# Mutations in a minibinder against a bacterial YdhG-like protein

The target was a bacterial YdhG-like domain-containing protein.

Target sequence: MKTEIIDYNNSQNSTDKAVCDRIASIIDDHLIDAESKIWHAHPVWLLNGNPIVGYSKQKAGIRLMFWSGADFDEEGLNVIGKKFRDASIFYCSLSEINTEDIMRWLKKSREIQWDYKNIVKRKGRLEKLDASGFTE

Starting binder sequence: SNPALEELEDLIYNALQGLMFNQFMKEYEEIFGIMVDIFKLVMGDQSKIFEFVALMKDMKEKGASPDEQKKKLEKLKKKLEQ

Backbone model:
Amino acid sequence: MKTEIIDYNNSQNSTDKAVCDRIASIIDDHLIDAESKIWHAHPVWLLNGNPIVGYSKQKAGIRLMFWSGADFDEEGLNVIGKKFRDASIFYCSLSEINTEDIMRWLKKSREIQWDYKNIVKRKGRLEKLDASGFTE
Amino acid sequence: SNPALEELEDLIYNALQGLMFNQFMKEYEEIFGIMVDIFKLVMGDQSKIFEFVALMKDMKEKGASPDEQKKKLEKLKKKLEQ
């Protein structure tokens, strides 16, 4: 786990820290080839410069968000973006985390991607990547 | 390539990503829409590109709230539509 992500998690209260540490550990174990960083004050994992998954502390809890999660066909990602393809779930405690769900979502996130990296170059148009687009 | 245009693209992209982590989903879609509208208005005009870059940098440096960003962006949009 990258030091700056450890520092983010340690800055949270004890309940939220436990959630963040678990989420980050699962992501690191299942997206081993991803770049991870603090982006706009929140942990994010990217594949080939495209944002895949991240989390943030919000009023409702720790929000786990998949940038392309609306296409995963997963009822557990129950906070759906309107204009974009993001999908999220909120965690208020460690006991709410289903590890098997997150593992399945991470697998889907490698194969189902929208091209957020280039959205501005395409004048606001969000396009879906195919398998050849994953490598650039 | 146009370095000012590339810088503008990066500023808008990074602003979008910061807004997507905001708990107000409706606000980020609206603010991004305004940024895209301005982006289209400045295409092909180097001085307008610099003006938009300057606004984006100012808002980032000052940590402008979503409401402040919307207000300033709409003001620039109206100016450019004249």

All structures and binding outcomes described here were computed, and none was measured.

Design 1. The mutation p.Phe21Leu replaced a ring in the binder's first helix that rested against target His42, Val44, Ser56 and Trp67. If this change was made, the prediction ran, the binder would bind far better than the starting design. Leucine kept the contacts with target His42, Val44 and Trp67 and added Trp39 and His40. A smaller, branched hydrophobic side chain probably fitted this ring-lined pocket better than another rigid ring. The mutation was carried forward.

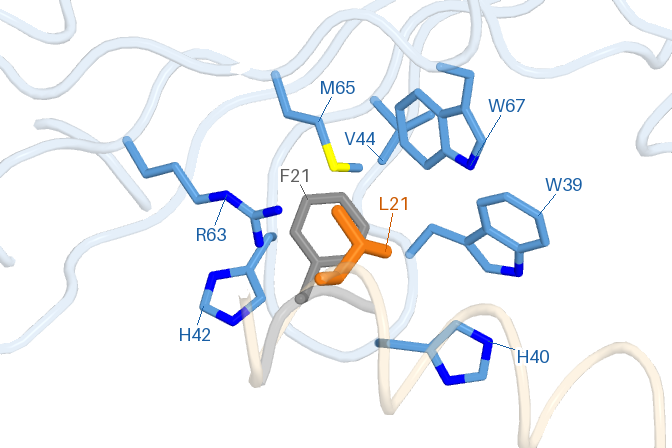
The p.Phe21Leu site, with the old side chain in gray, the new one in orange, and target residues including Trp39, His40, His42, Val44 and Trp67 in blue. These views use one predicted model apiece and draw its polar contacts as dashes; the text follows the consensus of the predictions, so the two can differ.

Design 2. In the first helix, p.Met20Phe changed a methionine that touched target Trp67, Phe84, Asp86 and Tyr116 and made a backbone hydrogen bond to Arg63. Introducing it into the best design so far lowered the predicted affinity. Phenylalanine kept the packing partners and added target Met65, but the bond to Arg63 disappeared, as did hydrogen bonds from binder Asn14 to target His40 and binder Tyr28 to target Asp86. The stiff ring may have displaced polar pairs that flexible methionine accommodated.

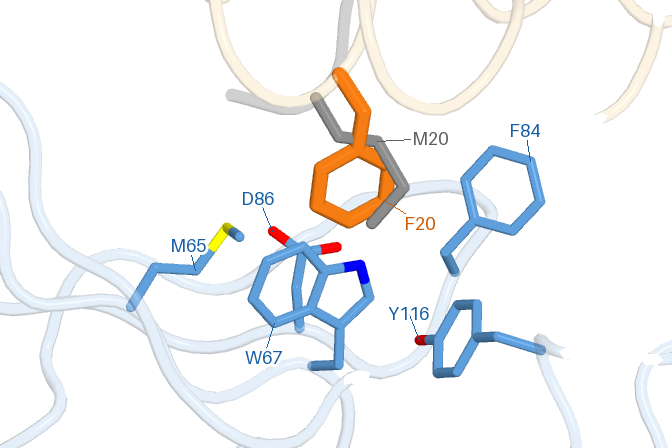
The p.Met20Phe site with target Met65, Trp67, Phe84, Asp86 and Tyr116.

Design 3. The mutation p.Gln17Met replaced a first-helix glutamine that lay against target Trp39 and hydrogen-bonded to Trp67. When it was introduced into the best design so far, modelled binding declined. Methionine touched target Trp39, Trp67 and Tyr116 but made no hydrogen bond. Wider hydrophobic contact apparently did not repay the loss of a well-placed amide.

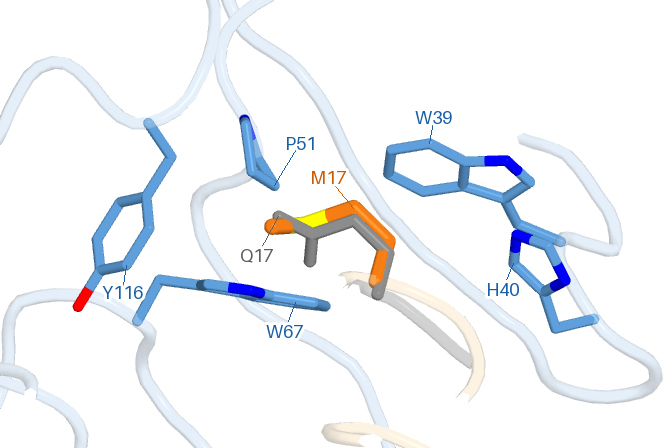
The p.Gln17Met site with target Trp39, Trp67 and Tyr116.

Design 4. The pair p.Asn14Ile + p.Glu29Val altered both interface helices. Binder Asn14 had hydrogen-bonded to target Trp39 and His40, and binder Glu29 to the backbone of target Lys82, Lys83 and Phe84. For this pair, the computed consequence was far worse binding than in the best design so far. The binder could not be placed reliably on the target, so its new contacts were unknown. Neither new side chain could form hydrogen bonds, which suggested that polar anchors had been lost, although the share due to each mutation could not be separated.

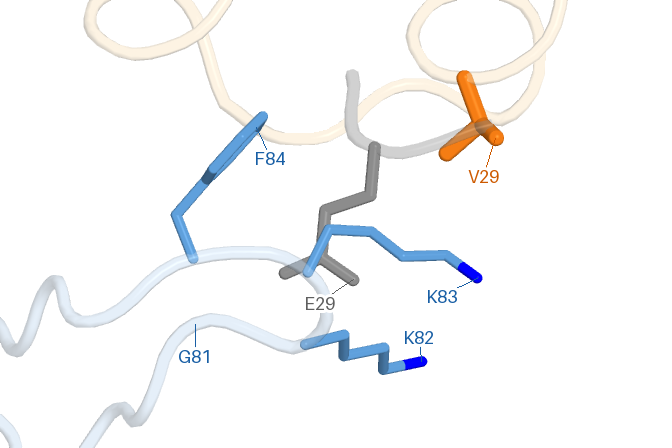
The p.Glu29Val site with target Gly81, Lys82, Lys83 and Phe84.

Design 5. In the second helix, p.Tyr28Met changed a tyrosine that leaned on target Phe84 and hydrogen-bonded to Asp86. If this mutation was made, the binder was expected to bind worse than the best design so far. Methionine still touched target Phe84, but the bond to Asp86 was gone, and binder Glu29 lost its bonds to the backbone of target Lys82 and Phe84. A looser hold on this target loop may have accounted for the decline.

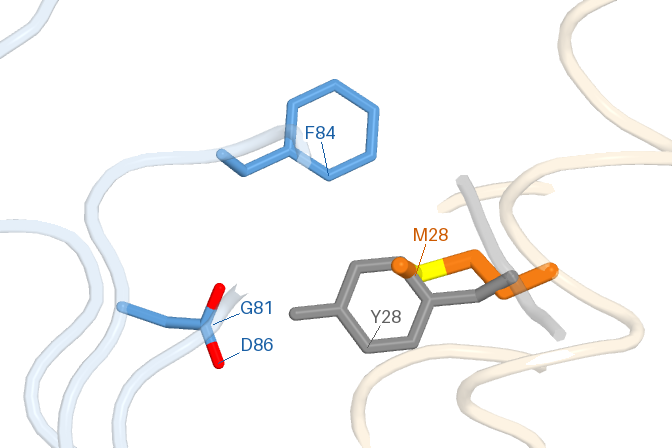
The p.Tyr28Met site with target Gly81, Phe84 and Asp86.

Design 6. The mutation p.Asn22Asp replaced an asparagine at the end of the first helix that hydrogen-bonded to target His42. Introducing it into the best design so far sharply lowered the predicted affinity. Aspartate only grazed target His42 and Gln58. Because the two side chains were similar in size, the likely cost was a negative charge brought to the interface without a good partner, perhaps compounded by the missing bond.

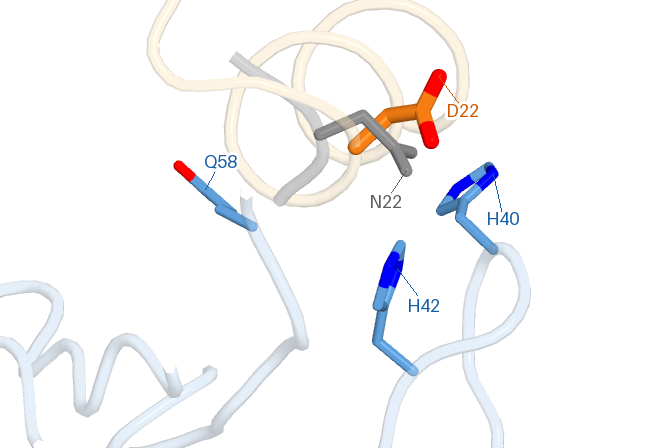
The p.Asn22Asp site with target His40, His42 and Gln58.

Design 7. The pair p.Tyr13Ala + p.Phe39Ile replaced an aromatic residue in each interface helix. Binder Tyr13 had contacted target Trp39, Tyr116 and Lys117, and binder Phe39 had contacted target Val120 and Lys123. When both mutations entered the best design so far, predicted binding declined steeply. No dependable arrangement of the complex emerged. The smaller side chains presumably gave up much packing surface, but the effect could not be assigned to either one.

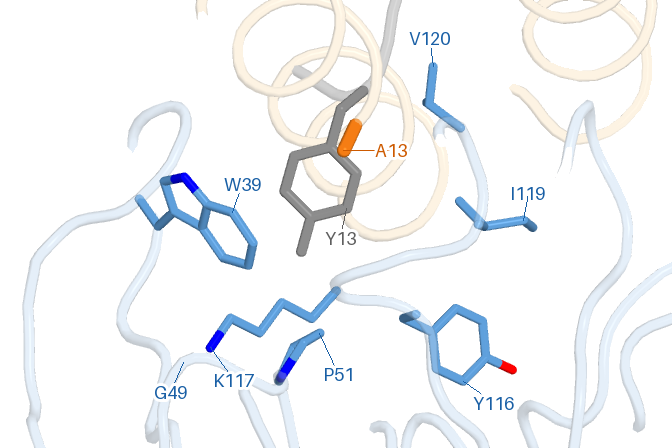
The p.Tyr13Ala site with target Trp39, Tyr116, Lys117 and Ile119.

Design 8. The mutation p.Lys40Tyr changed a second-helix lysine that only brushed target Lys123. Its modelled consequence was much worse binding than in the best design so far. Tyrosine lay against target Lys123 and hydrogen-bonded to the backbone of Val120 and Lys121, while binder Phe39 lost its contact with target Lys123. The new ring may have competed with its neighbour, though the contacts did not explain so large a decline.

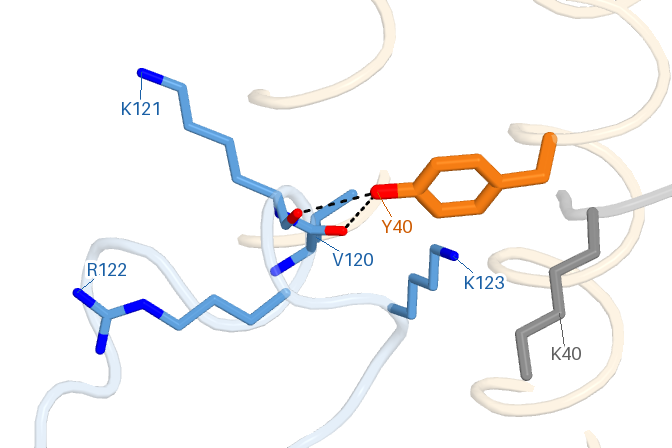
The p.Lys40Tyr site with target Val120, Lys121, Arg122 and Lys123.

Design 9. The pair p.Tyr28Ala + p.Val36Ile lay in the second helix. Binder Tyr28 had touched target Phe84 and hydrogen-bonded to Asp86, and binder Val36 had rested on target Lys123 and Gly124. If both changes were made, the binder was predicted to bind better than the best design so far. Alanine scarcely reached target Phe84, whereas isoleucine kept valine's partners and added target Val120. The extra hydrophobic packing may have outweighed the loss of the tyrosine, or alanine may have fitted where methionine had not; neither mutation was tested alone. Both were carried forward.

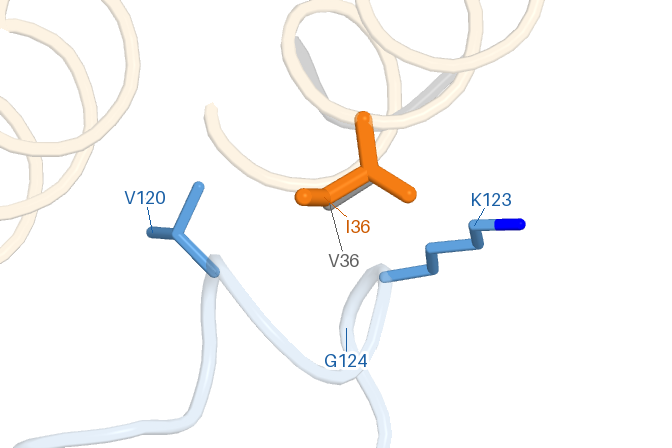
The p.Val36Ile site with target Val120, Lys123 and Gly124.

Design 10. The pair p.Ile12Leu + p.Glu29Gln exchanged two residues for others of similar size. Binder Ile12, in the first helix, had touched target Val120, and binder Glu29 had hydrogen-bonded to the backbone of target Lys82 and Lys83. Introducing the pair into the best design so far lowered the computed affinity. Leucine still met target Val120, although binder Ile36 no longer did. Glutamine lay against target Lys83 and Phe84 without the hydrogen bonds. A carboxylate probably suited the loop's backbone NH groups better than a neutral amide, but either mutation could have contributed.

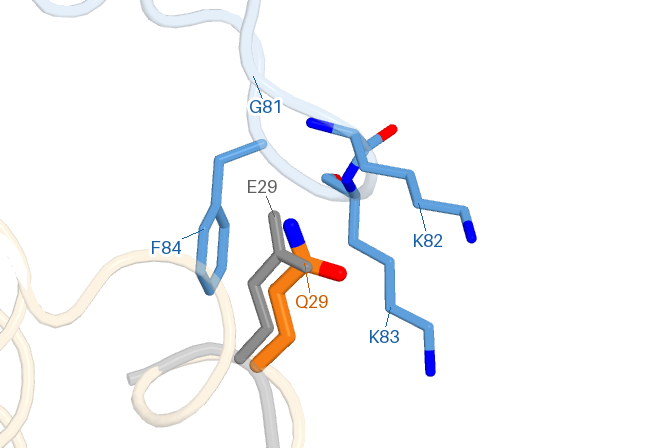
The p.Glu29Gln site with target Gly81, Lys82, Lys83 and Phe84.

Design 11. The mutation p.Leu21Glu replaced the first-helix leucine seated among target Trp39, His40, His42, Val44 and Trp67. When it was introduced into the best design so far, modelled binding fell greatly. Glutamate touched target Trp39 and Trp67 and hydrogen-bonded to His40, but the Val44 contact vanished, and binder Asn14 lost a hydrogen bond to target His40. Stripping water from a charged group to bury it in this pocket probably cost more than the new bonding returned.

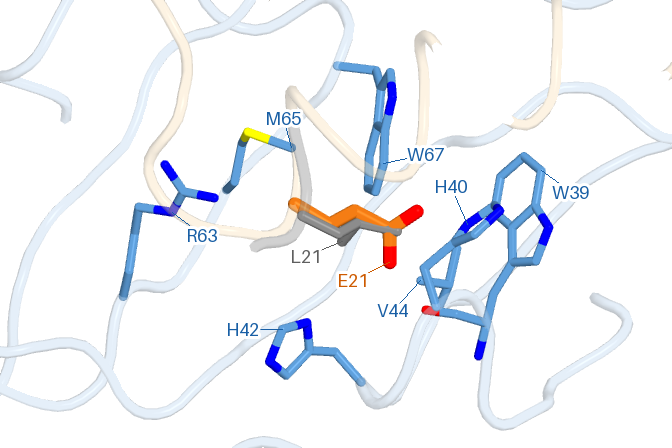
The p.Leu21Glu site with target Trp39, His40, His42, Val44 and Trp67.

Design 12. In the second helix, p.Glu29Trp changed the glutamate that lay along target Lys82, Lys83 and Phe84 and hydrogen-bonded to the backbone of the lysines. The predicted consequence of this mutation was worse binding than in the best design so far. Tryptophan touched target Lys83 and Phe84 but, like glutamine, formed no bonds to the loop. This single change strengthened the inference that the site favored a strong hydrogen-bond acceptor over bulk.

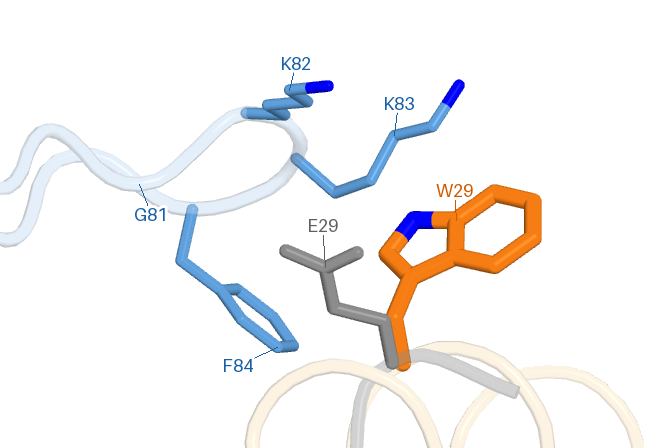
The p.Glu29Trp site with target Gly81, Lys82, Lys83 and Phe84.

Design 13. The mutation p.Gln23Gly removed a side chain that contacted target Gln58 from the loop between the binder's first two helices. If it was made, the binder was expected to bind better than the best design so far. Glycine had only marginal contact with target Gln58 and Arg63, and binder Asn22 lost a hydrogen bond to the backbone of target His40. The contacts thus did not explain the gain; glycine's backbone freedom may have eased the turn between the helices. The mutation was carried forward.

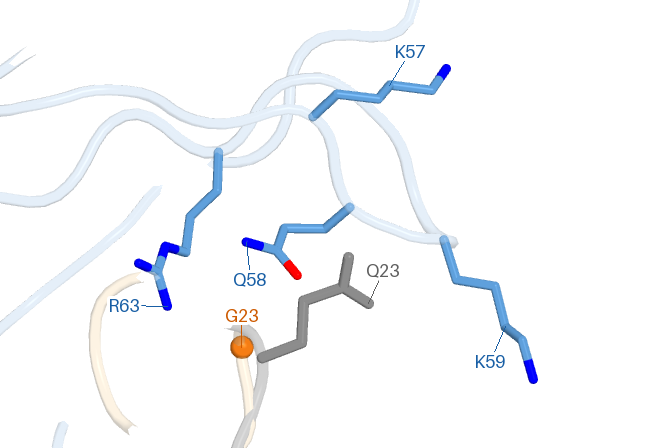
The p.Gln23Gly site with target Lys57, Gln58, Lys59 and Arg63.

Design 14. In the loop after the second helix, p.Met43Leu changed a methionine that just reached target Lys123. Introducing it into the best design so far kept the predicted affinity about the same, and it was not retained. Leucine made fuller contact with target Lys123, but packing against a flexible lysine at the edge of the interface was probably worth little.

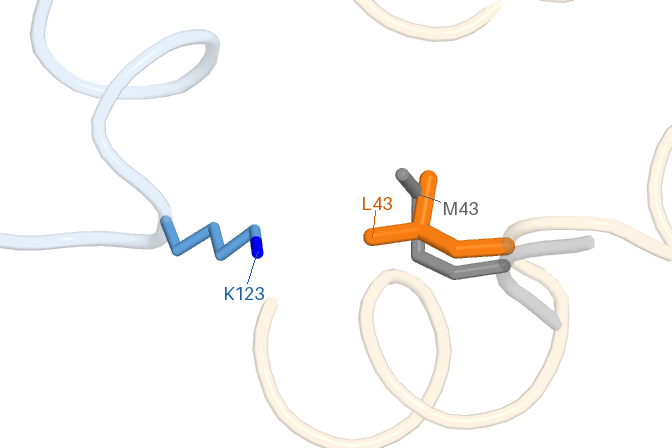
The p.Met43Leu site with target Lys123.

Design 15. The mutation p.Asn22Tyr replaced the first-helix asparagine, which by now only skimmed target His40, His42 and Gln58. When it was introduced into the best design so far, computed binding held roughly steady. Tyrosine settled against target His40 and His42. Tolerance of so large a neutral residue suggested that aspartate's charge had caused the earlier decline at this position. Asparagine was kept.

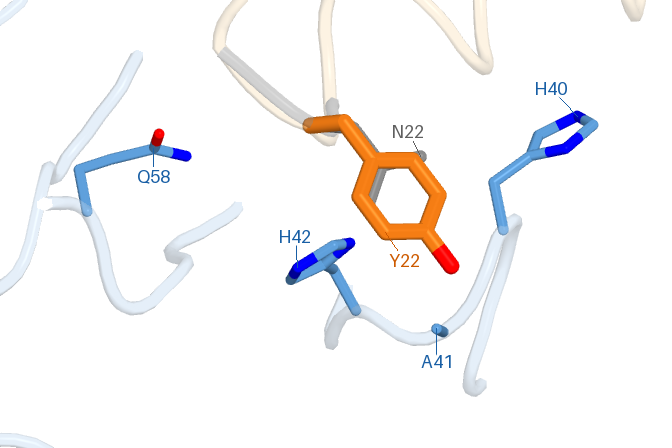
The p.Asn22Tyr site with target His40, Ala41, His42 and Gln58.

Design 16. In the first helix, p.Ile12Phe changed the isoleucine resting on target Val120. Here the modelled consequence was worse binding than in the best design so far. Phenylalanine still touched target Val120, as binder Tyr13 now did, but binder Phe32 and Ile36 lost contact with it, and binder Glu9 left target Lys121. The larger ring probably crowded the side chains that shared this small hydrophobic patch.

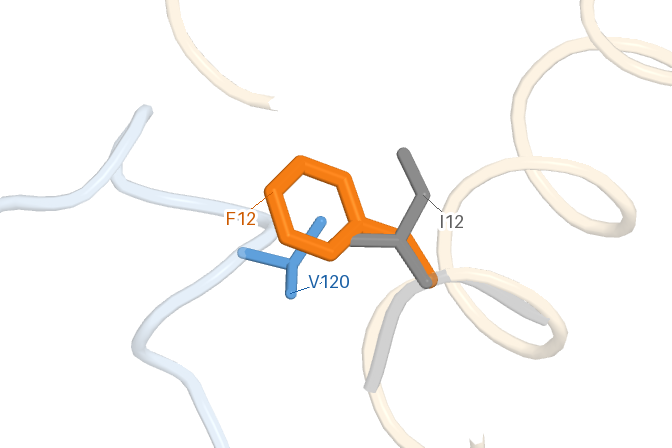
The p.Ile12Phe site with target Val120.

Design 17. The mutation p.Phe39Tyr added a hydroxyl to the second-helix ring lying against target Val120 and Lys123. If it was made, the binder was predicted to bind about as well as the best design so far. Tyrosine kept the same partners and formed no hydrogen bond to the target, so the ring itself seemed to do the work. Phenylalanine was kept.

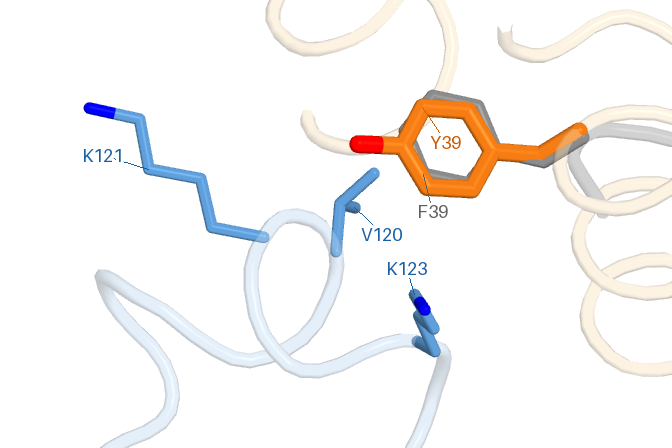
The p.Phe39Tyr site with target Val120, Lys121 and Lys123.

Design 18. The pair p.Gly23Leu + p.Met25Asp changed the loop glycine, which lightly touched target Gln58 and Arg63, and a second-helix methionine that contacted target Met65. Introducing the pair into the best design so far lowered the expected affinity. Leucine lay against target Gln58, Arg63 and Phe90, while aspartate formed a salt bridge with target Arg63 but sat near the like charge of target Asp86. Repulsion, lost methionine packing or a stiffer turn could each have offset the new contacts, and the two mutations were not separated.

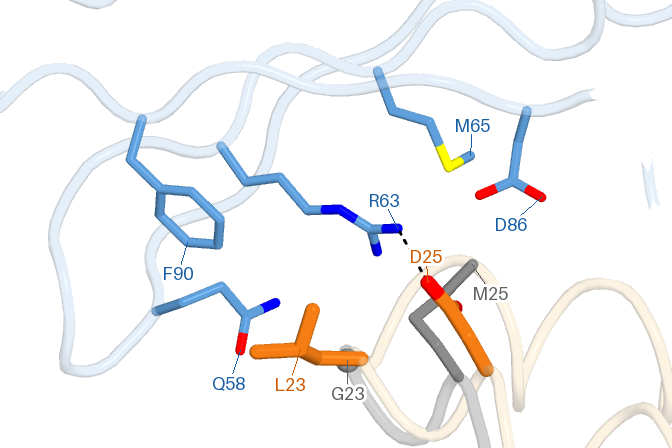
The p.Gly23Leu + p.Met25Asp sites with target Gln58, Arg63, Met65, Asp86 and Phe90.

Design 19. The mutation p.Leu16Tyr replaced a first-helix leucine in contact with target Phe84. When it was introduced into the best design so far, predicted binding stayed about level. Tyrosine touched target Phe84 and Tyr116, while binder Met20 lost its contact with target Phe84. The gain and loss may have cancelled, and leucine was kept.

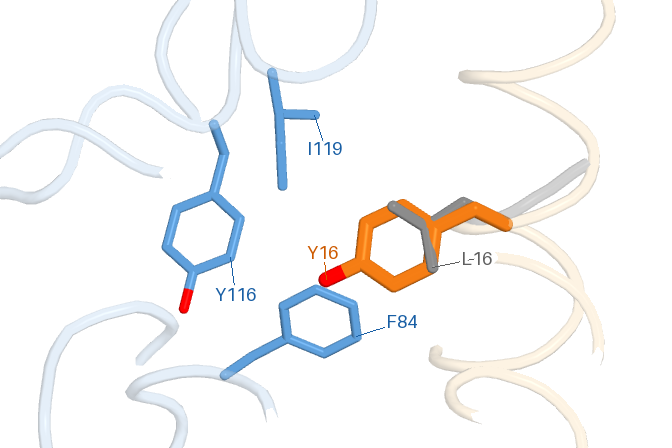
The p.Leu16Tyr site with target Phe84, Tyr116 and Ile119.

The best design overall was design 13, which carried p.Phe21Leu + p.Gln23Gly + p.Tyr28Ala + p.Val36Ile. It was predicted to bind far better than the starting design, and its interface was modelled with confidence.

Final binder sequence: SNPALEELEDLIYNALQGLMLNGFMKEAEEIFGIMIDIFKLVMGDQSKIFEFVALMKDMKEKGASPDEQKKKLEKLKKKLEQ

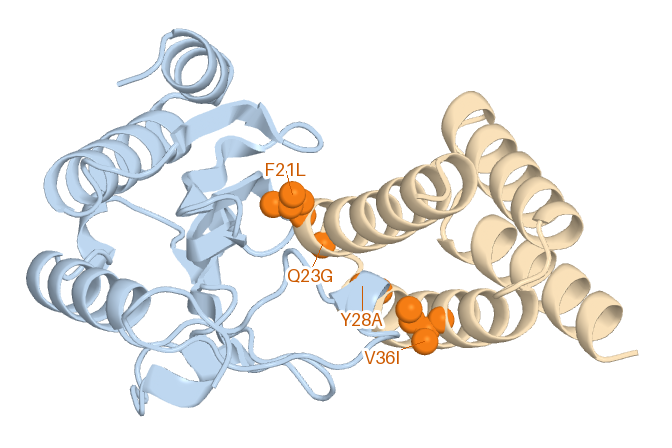
The whole final complex, with the target in pale blue, the binder in pale orange and the side chains that differ from the start as orange spheres.

In the binder's first helix, the predictions favored compact hydrophobic residues beside well-placed amides. The clearest preference was for leucine at position 21, in the pocket formed by target Trp39, His40, His42, Val44 and Trp67. Flexible methionine was preferred to a ring at binder position 20, and hydrogen-bonding glutamine to methionine at 17. Binder Tyr13 and Asn14 also engaged target Trp39 and appeared worth keeping, although each was changed only as part of a pair.

In the second helix, the predictions favored glutamate at position 29, facing the backbone of target Lys82 and Lys83. Around target Val120 they favored a hydrophobic cluster of binder Ile12, Phe32, Ile36 and either phenylalanine or tyrosine at 39. Binder Phe32 was never varied, and the benefit of Ile36 was seen only together with Ala28. Glycine was preferred at position 23, between the helices, while tyrosine at 16 or 22 and leucine at 43 made little difference.

The predictions disfavored negative charge at binder positions 21 and 22, and possibly 25, along with the aromatic residues tried at 12, 20, 21, 29 and 40. Added contacts alone were a poor guide to predicted binding, which often declined when a new side chain cost a hydrogen bond or displaced a neighbour from the target.